# Shaping an antibody against a glyoxalase-like protein

An arginine sits on a loop just past one of the target's helices, offering a positive charge, hydrogen-bond donors and a long stem to pack against. The target is a glyoxalase-like domain-containing protein from Actinomycetes, and the binder is an antibody Fv. All structures and binding outcomes here are computed, not measured.

Target: MRMLIQEIMIDSESPADLARFWASLMGCRWGSVNADLAVVAAAPIRIAFQRVPEPKQVKNRLHLDVQVADAGEACASAIDLGARRAGREELNETGDGYVVMIDPEGNEFCFVVDNDGGWERLAAESLSQN

Starting design: VH: QVQLQQPGAELVKPGASVKLSCKASGYTFTDHWMHWVKQRPGHGLEWIGEIFPRFGVINYNEKIQKKATLTADKSSSTAFMQLSSLTSEDSAVYYCARFRFTKGLDVWGAGTTVTVSS VL: DILLTQSPAILSVSPGERVSFSCRASQSISKFLHWYQQRTNGSPRLLIKYASQSVSGIPSRFSGSGSGTDFTLSINSVESEDIANYYCQQNWNLPYTFGSGTKLEIK

Structure prediction before any mutation:
């Protein structure tokens, strides 16, 4: 039996507004299916938002890592769209590393910078061992 | 033309509350942070807080005794700041300003002068 | 909270002189510092953004420099219309903060 991830579903108090945030941040298309469901044409996989009545209360366990060329510029764009920095970050002297962000509904995500290729090399090495 | 319109003055008694308005025009009100800044006579500028109207996300300057409650009415493109339990130390000019992260506070209102007197 | 220390509190200069305003942050804020001018009875207006970037409509005699903790606003030839208070502001971390200001006077 073939199994493929069709999309990442994120619960949201306001699906259209949150979808607009993510689409604007990532520079991609978005649309509402109805008041309770919106979609973002994110790469490599679609993100969808479904309406729930409850607010976020605890740190999310599923965490998007958004690769960017520059953490400062990415943070500026996200903040202007209604996000905030969480306050946790690790960036080296060349600007590689990560910055933890909070989207407008309180979901944690990271901007990751891998201009030096260190993360890609480490991942490739780890995958080839098994 | 981007404008932030504030009433010029409010005279209030100690212990009362006042609700200050900031009406935005010339840009998409819901999609920008709105900041509030306090300036007492003869003093500098003090950041009060910010609101992002589309989401209702609010951050306050927690170092200041919480006097302010920020709200926004998206349909009228108006931000509000309610000041409660007023004392003479709350007599100041209160500005609203549009914020963009790498561009600072790029558009300011003319300010509302709040005078607290018995 | 990030403290911004502006010095001196008052600058007195003659027209045509070069003047510099200092703003020092209590911790590194990268380049997330902005400069504002406030004339008597006026609202603040943005002069320099992101430490050193020019702002449309601001005379070219205004410039900014610095990063990290030490920042400078300069006017290379002061004019009488530059009489005002000058404030720095950081937006690196919440709460955002302003410096105490420097008043520019003409002798």
């Amino acid at each position: 039996m073939r199994m493929l991830i069709q999309e990442i579903m994120i619960d949201s108090e306001s699906p259209a507004d949150l979808a607009r945030f993510w689409a604007s941040l990532m520079g991609c298309r978005w649309g509402s299916v109805n008041a309770d469901l919106a979609v973002v044409a994110a790469a490599p996989i679609r993100i969808a938002f479904q309406r729930v009545p409850e607010p976020k209360q605890v740190k999310n366990r599923l965490h998007l890592d958004v690769q960017v060329a520059d953490a400062g510029e990415a943070c500026a764009s996200a903040i202007d769209l209604g996000a905030r920095r969480a306050g946790r970050e690790e960036l080296n002297e060349t600007g590689d590393g990560y910055v933890v962000m909070i989207d407008p509904e309180g979901n944690e995500f990271c901007f990751v910078v891998d201009n030096d290729g260190g993360w890609e090399r480490l991942a490739a090495e780890s995958l080839s061992q098994n | 033309q981007v404008q932030l319109q504030q009433p010029g003055a409010e005279l209030v008694k100690p212990g009362a509350s006042v609700k200050l308005s900031c009406k935005a025009s010339g840009y998409t009100f819901t999609d920008h942070w709105m900041h509030w800044v306090k300036q007492r006579p003869g003093h500098g500028l003090e950041w009060i807080g910010e609101i992002f109207p589309r989401f209702g996300v609010i951050n306050y300057n927690e170092k200041i005794q919480k006097k302010a409650t920020l709200t926004a009415d998206k349909s009228s493109s108006t931000a509000f700041m309610q000041l409660s339990s007023l004392t003479s130390e709350d007599s100041a000019v209160y500005y609203c300003a549009r914020f963009r992260f790498t561009k600072g506070l790029d558009v300011w209102g003319a300010g509302t002068t709040v005078t607290v007197s018995s | 909270d990030i403290l911004l220390t502006q010095s001196p509190a008052i600058l007195s200069v003659s027209p045509g002189e070069r003047v510099s305003f200092s703003c020092r942050a209590s911790q590194s804020i990268s380049k997330f510092l902005h400069w504002y001018q406030q004339r008597t009875n006026g609202s603040p207006r943005l002069l320099i953004k992101y430490a050193s970037q020019s702002v449309s409509g601001i005379p070219s005699r205004f410039s900014g420099s610095g990063s990290g903790t030490d920042f400078t606003l300069s006017i290379n030839s002061v004019e009488s219309e530059d009489i005002a208070n000058y404030y720095c502001q950081q937006n690196w971390n919440l709460p955002y903060t302003f410096g105490s200001g420097t008043k520019l006077e003409i002798k």

HC and LC mark the antibody's heavy and light chains, each numbered sequentially. Every trial modifies the current lead, initially the starting design, and is compared with it.

## CDR-H2 and CDR-H3

Trial 1: what does HC V57R+F101I do?

Prediction: binding is stronger, and this variant becomes the current lead. In CDR-H2, arginine lies against target P104 as valine did. In CDR-H3, isoleucine keeps phenylalanine's packing on target A76 and I79 and its backbone hydrogen bond to D80, while also packing on D80. A compact side chain may suit this helix face, though neither substitution is tested alone. LC Y96 gains a hydrogen bond to target R84, and LC W92 loses its backbone bond to R85.

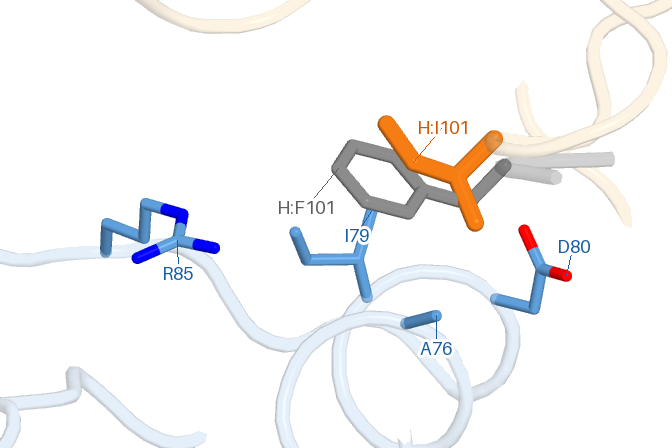
HC F101I beside target A76, I79, D80 and R85, with the old side chain gray, the new one orange and target residues blue. Dashes in these pictures mark polar contacts in a single prediction; the text counts only contacts that most of the models share.

Trial 2: how does HC R57V+I101Y+T102R with LC S52T fare?

Prediction: it is far less likely to bind. The model cannot place it reliably, so the new contacts are unknown. HC I101 fitted against the target helix, T102 grazed A76 and R57 rested on P104, while LC S52 in CDR-L2 had no lasting contact. Enlarging neighbouring CDR-H3 residues may crowd the helix.

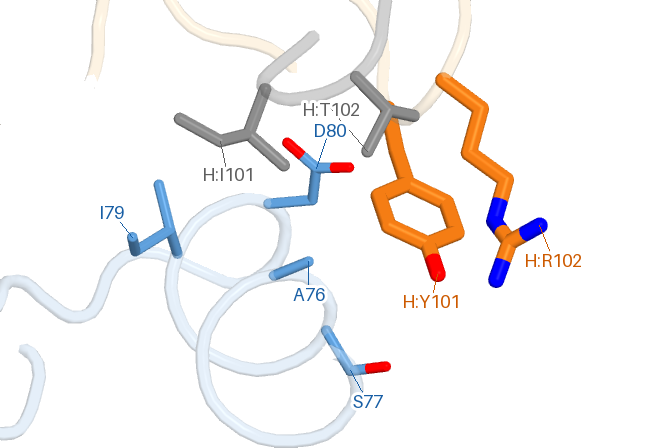
HC I101Y+T102R overlaid on the earlier pose, near target A76, S77, I79 and D80.

Trial 3: what follows from HC R54D+R57F?

Prediction: binding is much weaker, with no dependable pose. HC R54 in CDR-H2 formed a salt bridge with target D17, and aspartate would put like charges together. That is a plausible cause, although replacing HC R57 beside target P104 could contribute.

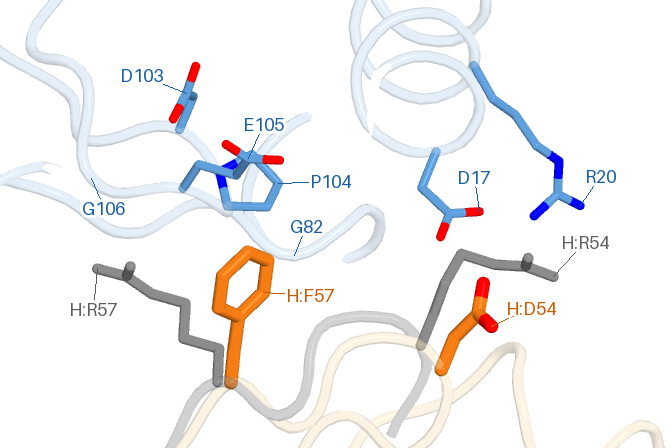
HC R54D+R57F overlaid on the earlier pose, with target D17, R20 and P104 among the residues drawn.

## Around target R84

Trial 4: what happens with HC W33D+E50T+R57F+I101V?

Prediction: the model finds binding far less likely and settles on no trustworthy arrangement. HC W33 in CDR-H1 hydrogen-bonded to the backbone of target I79 and packed on G82 and R84, while HC E50 formed a salt bridge with R84. Removing both the ring and that charge partner probably undermines the arginine's setting, but the substitutions facing target P104 and the helix may share the blame.

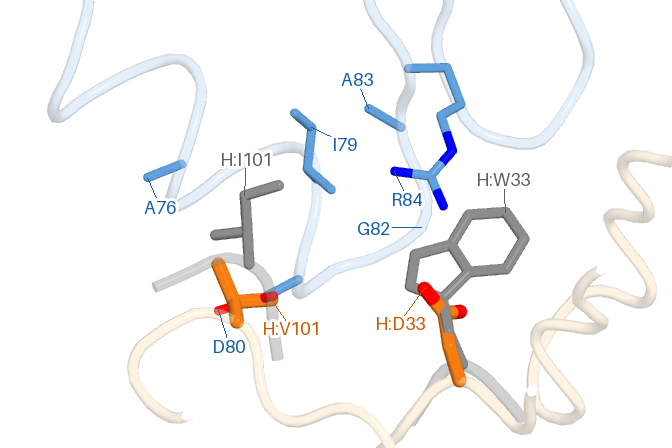
HC W33D+I101V overlaid on the earlier pose, near target A76, I79, D80, G82 and R84.

Trial 5: where does HC R100Q+I101M with LC L94Y+Y96F lead?

Prediction: to weaker binding. Methionine keeps isoleucine's helix contacts, and glutamine packs on target D80, which HC R100 only brushed. In CDR-L3, position 94 loses its light touch on target R84, and F96 lacks the hydroxyl that bonded to it. HC E50's salt bridge and W33's packing on R84 also disappear, and HC R57 brings a like charge close. New hydrogen bonds from HC N59 to target R84 and LC W92 to R85 apparently do not compensate.

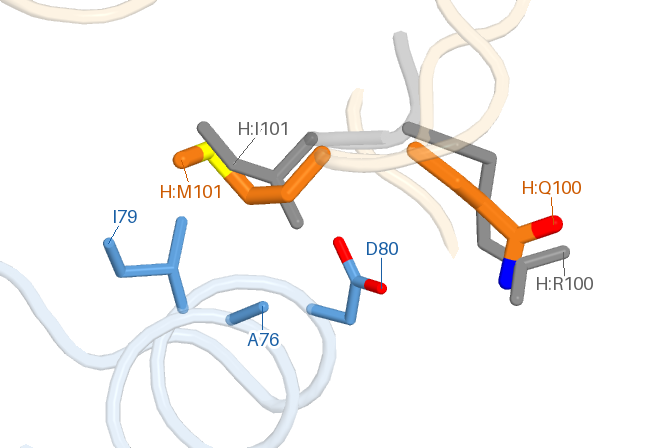
HC R100Q+I101M beside target A76, I79 and D80.

Trial 6: what about HC E50W+F99L+I101F with LC W92F?

Prediction: binding weakens sharply, and the pose is unresolved. Tryptophan cannot replace HC E50's salt bridge to target R84, which may matter most. The variant also alters HC F99, which skimmed target I79 and R84, and LC W92, which packed on R85. Phenylalanine at HC 101 was accommodated in the starting design, so it seems an unlikely sole cause.

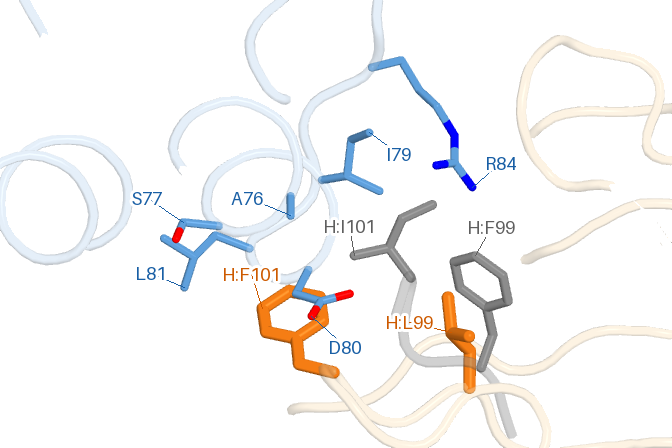
HC F99L+I101F overlaid on the earlier pose, near target A76, I79, D80 and R84.

## Facing the target's helices

Trial 7: what is the effect of HC R54G?

Prediction: binding is far weaker. Arginine packed on target D17 and paired with its charge, whereas glycine hardly reaches it. HC R100 gains packing on target D80, yet the loss stands. This lone substitution suggests that the D17 contact outweighs any repulsion between HC R54 and nearby target R20.

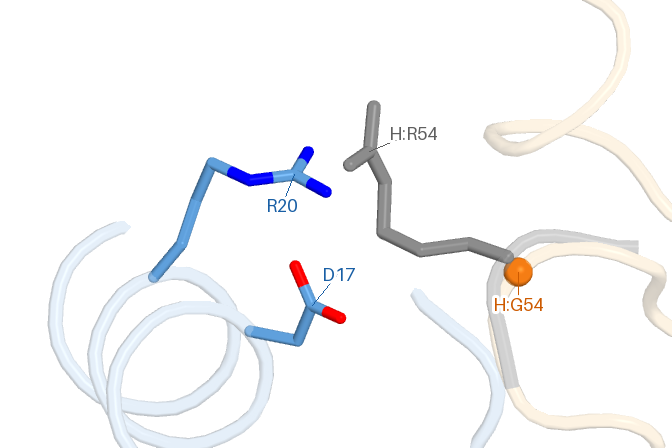
HC R54G beside target D17 and R20.

Trial 8: how does HC F55L+N59G+I101T with LC Y96G compare?

Prediction: it is much less likely to bind, by the model. HC F55 spanned target D17, L18 and P104; leucine reaches only P104, and neighbouring HC R54 loses its salt bridge. Threonine adds a hydrogen bond to target D80 but stops packing on I79 and D80. At target R84, HC 59 remains marginal, and LC Y96's bond and HC W33's packing vanish. HC I58 bonds to R84 through its backbone, and R57 packs there despite the like charge. The smaller side chains seem to surrender more than this rearrangement recovers.

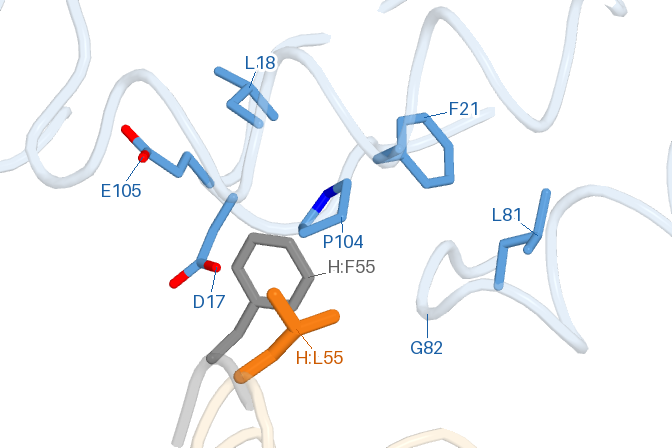
HC F55L among target residues including D17, L18 and P104.

Trial 9: what comes of HC T102Y?

Prediction: binding strengthens, making this the current lead. Threonine only grazed target A76, while tyrosine packs against it. Alanine's small side chain plausibly leaves room for a broad ring to lie along the helix. LC L94 also gains packing on target R84.

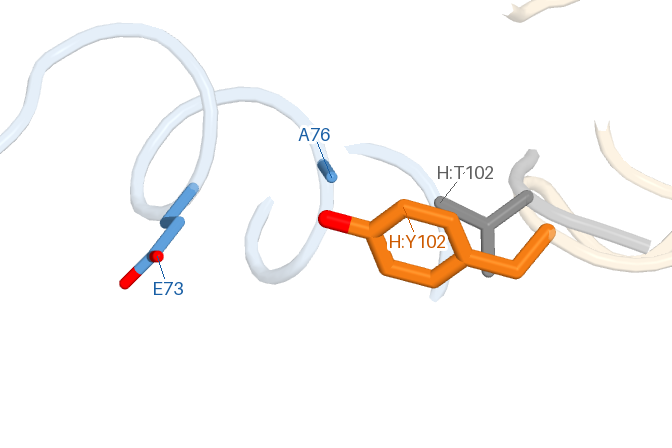
HC T102Y beside target E73 and A76.

## CDR-H2 and the surrounding loops

Trial 10: what does HC F52Y+R54Y+N59I with LC Y96D do?

Prediction: binding becomes far less likely, and no convincing complex emerges. HC F52 packed on target L81 and G82, and HC N59 lay at the edge of R84. The likelier costs are HC R54's salt bridge to target D17 and LC Y96's bond to R84. Aspartate complements arginine's charge but may be too short to stand in for tyrosine.

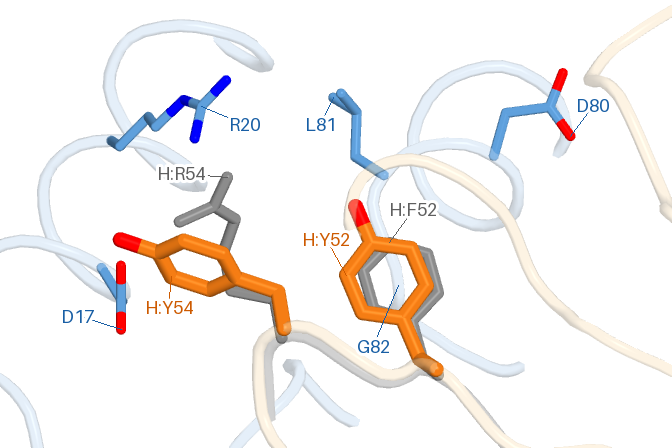
HC F52Y+R54Y overlaid on the earlier pose, near target D17, R20, L81 and G82.

Trial 11: how does HC N59Y fare?

Prediction: binding is about the same, so the current lead stays. Tyrosine packs on target R84, which asparagine scarcely met, and HC F55 gains contact with E105. Perhaps this already well-surrounded arginine has little to gain from another neighbour.

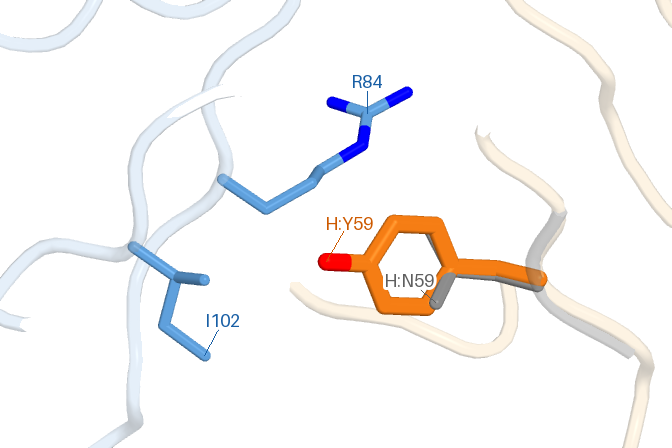
HC N59Y beside target R84 and I102.

Trial 12: what follows from HC D31G+H35R?

Prediction: binding falls steeply, leaving the pose uncertain. In CDR-H1, glycine removes D31's salt bridge to target R20. Arginine replaces a histidine that lightly touched target R84, so crowding or charge repulsion is possible. The effects cannot be separated here.

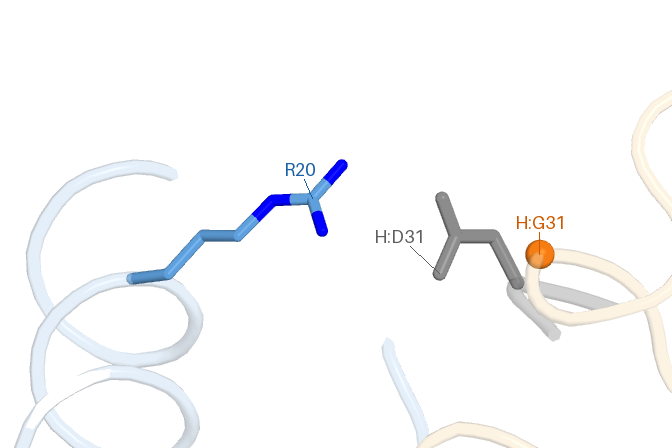
HC D31G overlaid on the earlier pose, beside target R20.

Trial 13: what is the effect of LC S30Y?

Prediction: binding is essentially unchanged, and the substitution is not kept. Neither serine nor tyrosine holds a contact from this CDR-L1 position. Packing of HC R57 on target P104 and LC W92 on R85 appears, without evident benefit.

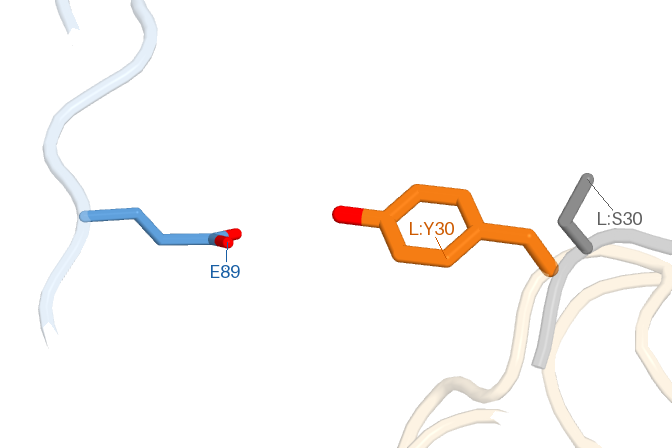
LC S30Y near target E89.

Trial 14: what happens with HC R54K and LC Y96W?

Prediction: the variant is far less likely to bind and has no reliable pose. Lysine keeps the charge facing target D17 but lacks arginine's flat, forked tip. Tryptophan is bulkier than tyrosine and lacks the hydroxyl that bonded to target R84. Either difference could be responsible.

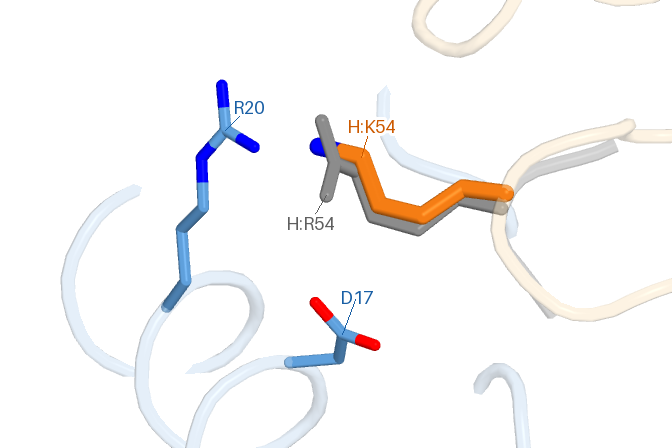
HC R54K overlaid on the earlier pose, beside target D17 and R20.

Trial 15: how does HC D31S+F52Y+L105E with LC S30Y compare?

Prediction: binding is stronger, and this variant becomes the current lead. The pose shifts. HC S31 only brushes target D17 and R20, giving up the salt bridge, and HC 52 moves from L81 and G82 to P104. HC 105 in CDR-H3 still makes no steady contact, while LC Y30 skims target E89 and L91. HC W33's hydrogen bond switches from the backbone of target I79 to that of G82. HC R54 and F55 gain packing on target S14, with R54 leaving R20 and F55 leaving D17. The new seating may explain the gain, but no single substitution can be credited.

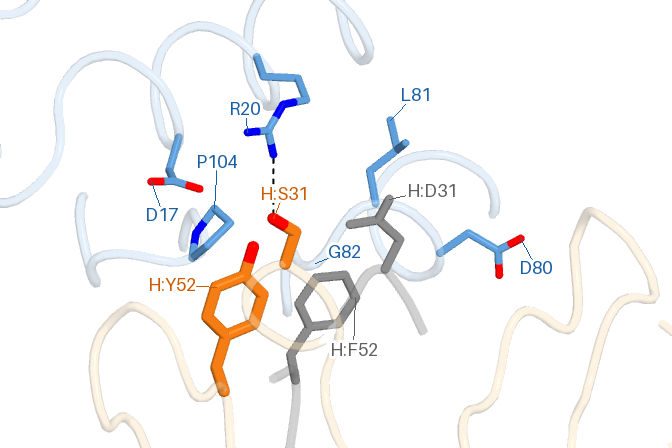
HC D31S+F52Y near target D17, R20, L81, G82 and P104.

## What this target wants

The best design is that of trial 15, carrying HC D31S+F52Y+V57R+F101I+T102Y+L105E and LC S30Y. Its interface is confidently modelled, and its predicted binding is far stronger than the starting design's.

Final design: VH: QVQLQQPGAELVKPGASVKLSCKASGYTFTSHWMHWVKQRPGHGLEWIGEIYPRFGRINYNEKIQKKATLTADKSSSTAFMQLSSLTSEDSAVYYCARFRIYKGEDVWGAGTTVTVSS VL: DILLTQSPAILSVSPGERVSFSCRASQSIYKFLHWYQQRTNGSPRLLIKYASQSVSGIPSRFSGSGSGTDFTLSINSVESEDIANYYCQQNWNLPYTFGSGTKLEIK

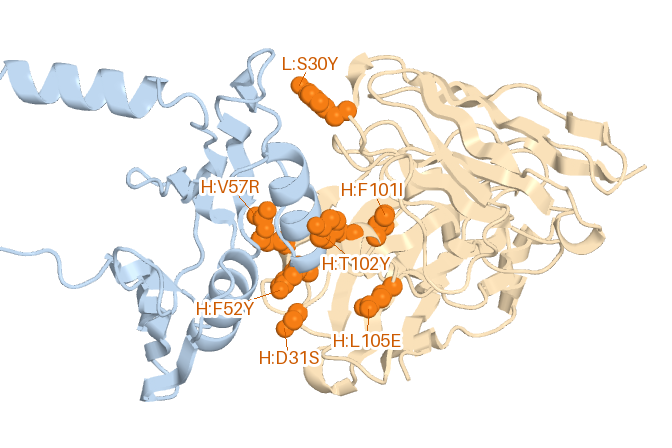
The final complex, with the target pale blue, the binder pale orange and side chains that differ from the start as orange spheres.

The predictions favor arginine at HC 54 to pair with target D17. Around target R84, they favor an acid at HC 50, tryptophan at HC 33 and tyrosine's hydroxyl at LC 96, although these were only changed in combinations. LC W92 and N93 hydrogen-bond to neighbouring target R85.

Along the helix, the favored design has isoleucine at HC 101 and tyrosine at HC 102, which covers target A76 and bonds to E73. The backbone of HC 101 to 103 engages target D80, while the rings of LC F32 and Y50 add packing on the helix. HC Y52, F55 and R57 gather around target P104.

The predictions argue against replacing HC R54, stripping target R84 of its partners or shrinking several contact residues together. The salt bridge to target R20 appears dispensable in the shifted pose, and extra bulk alone at HC 59 or LC 30 brings no predicted gain.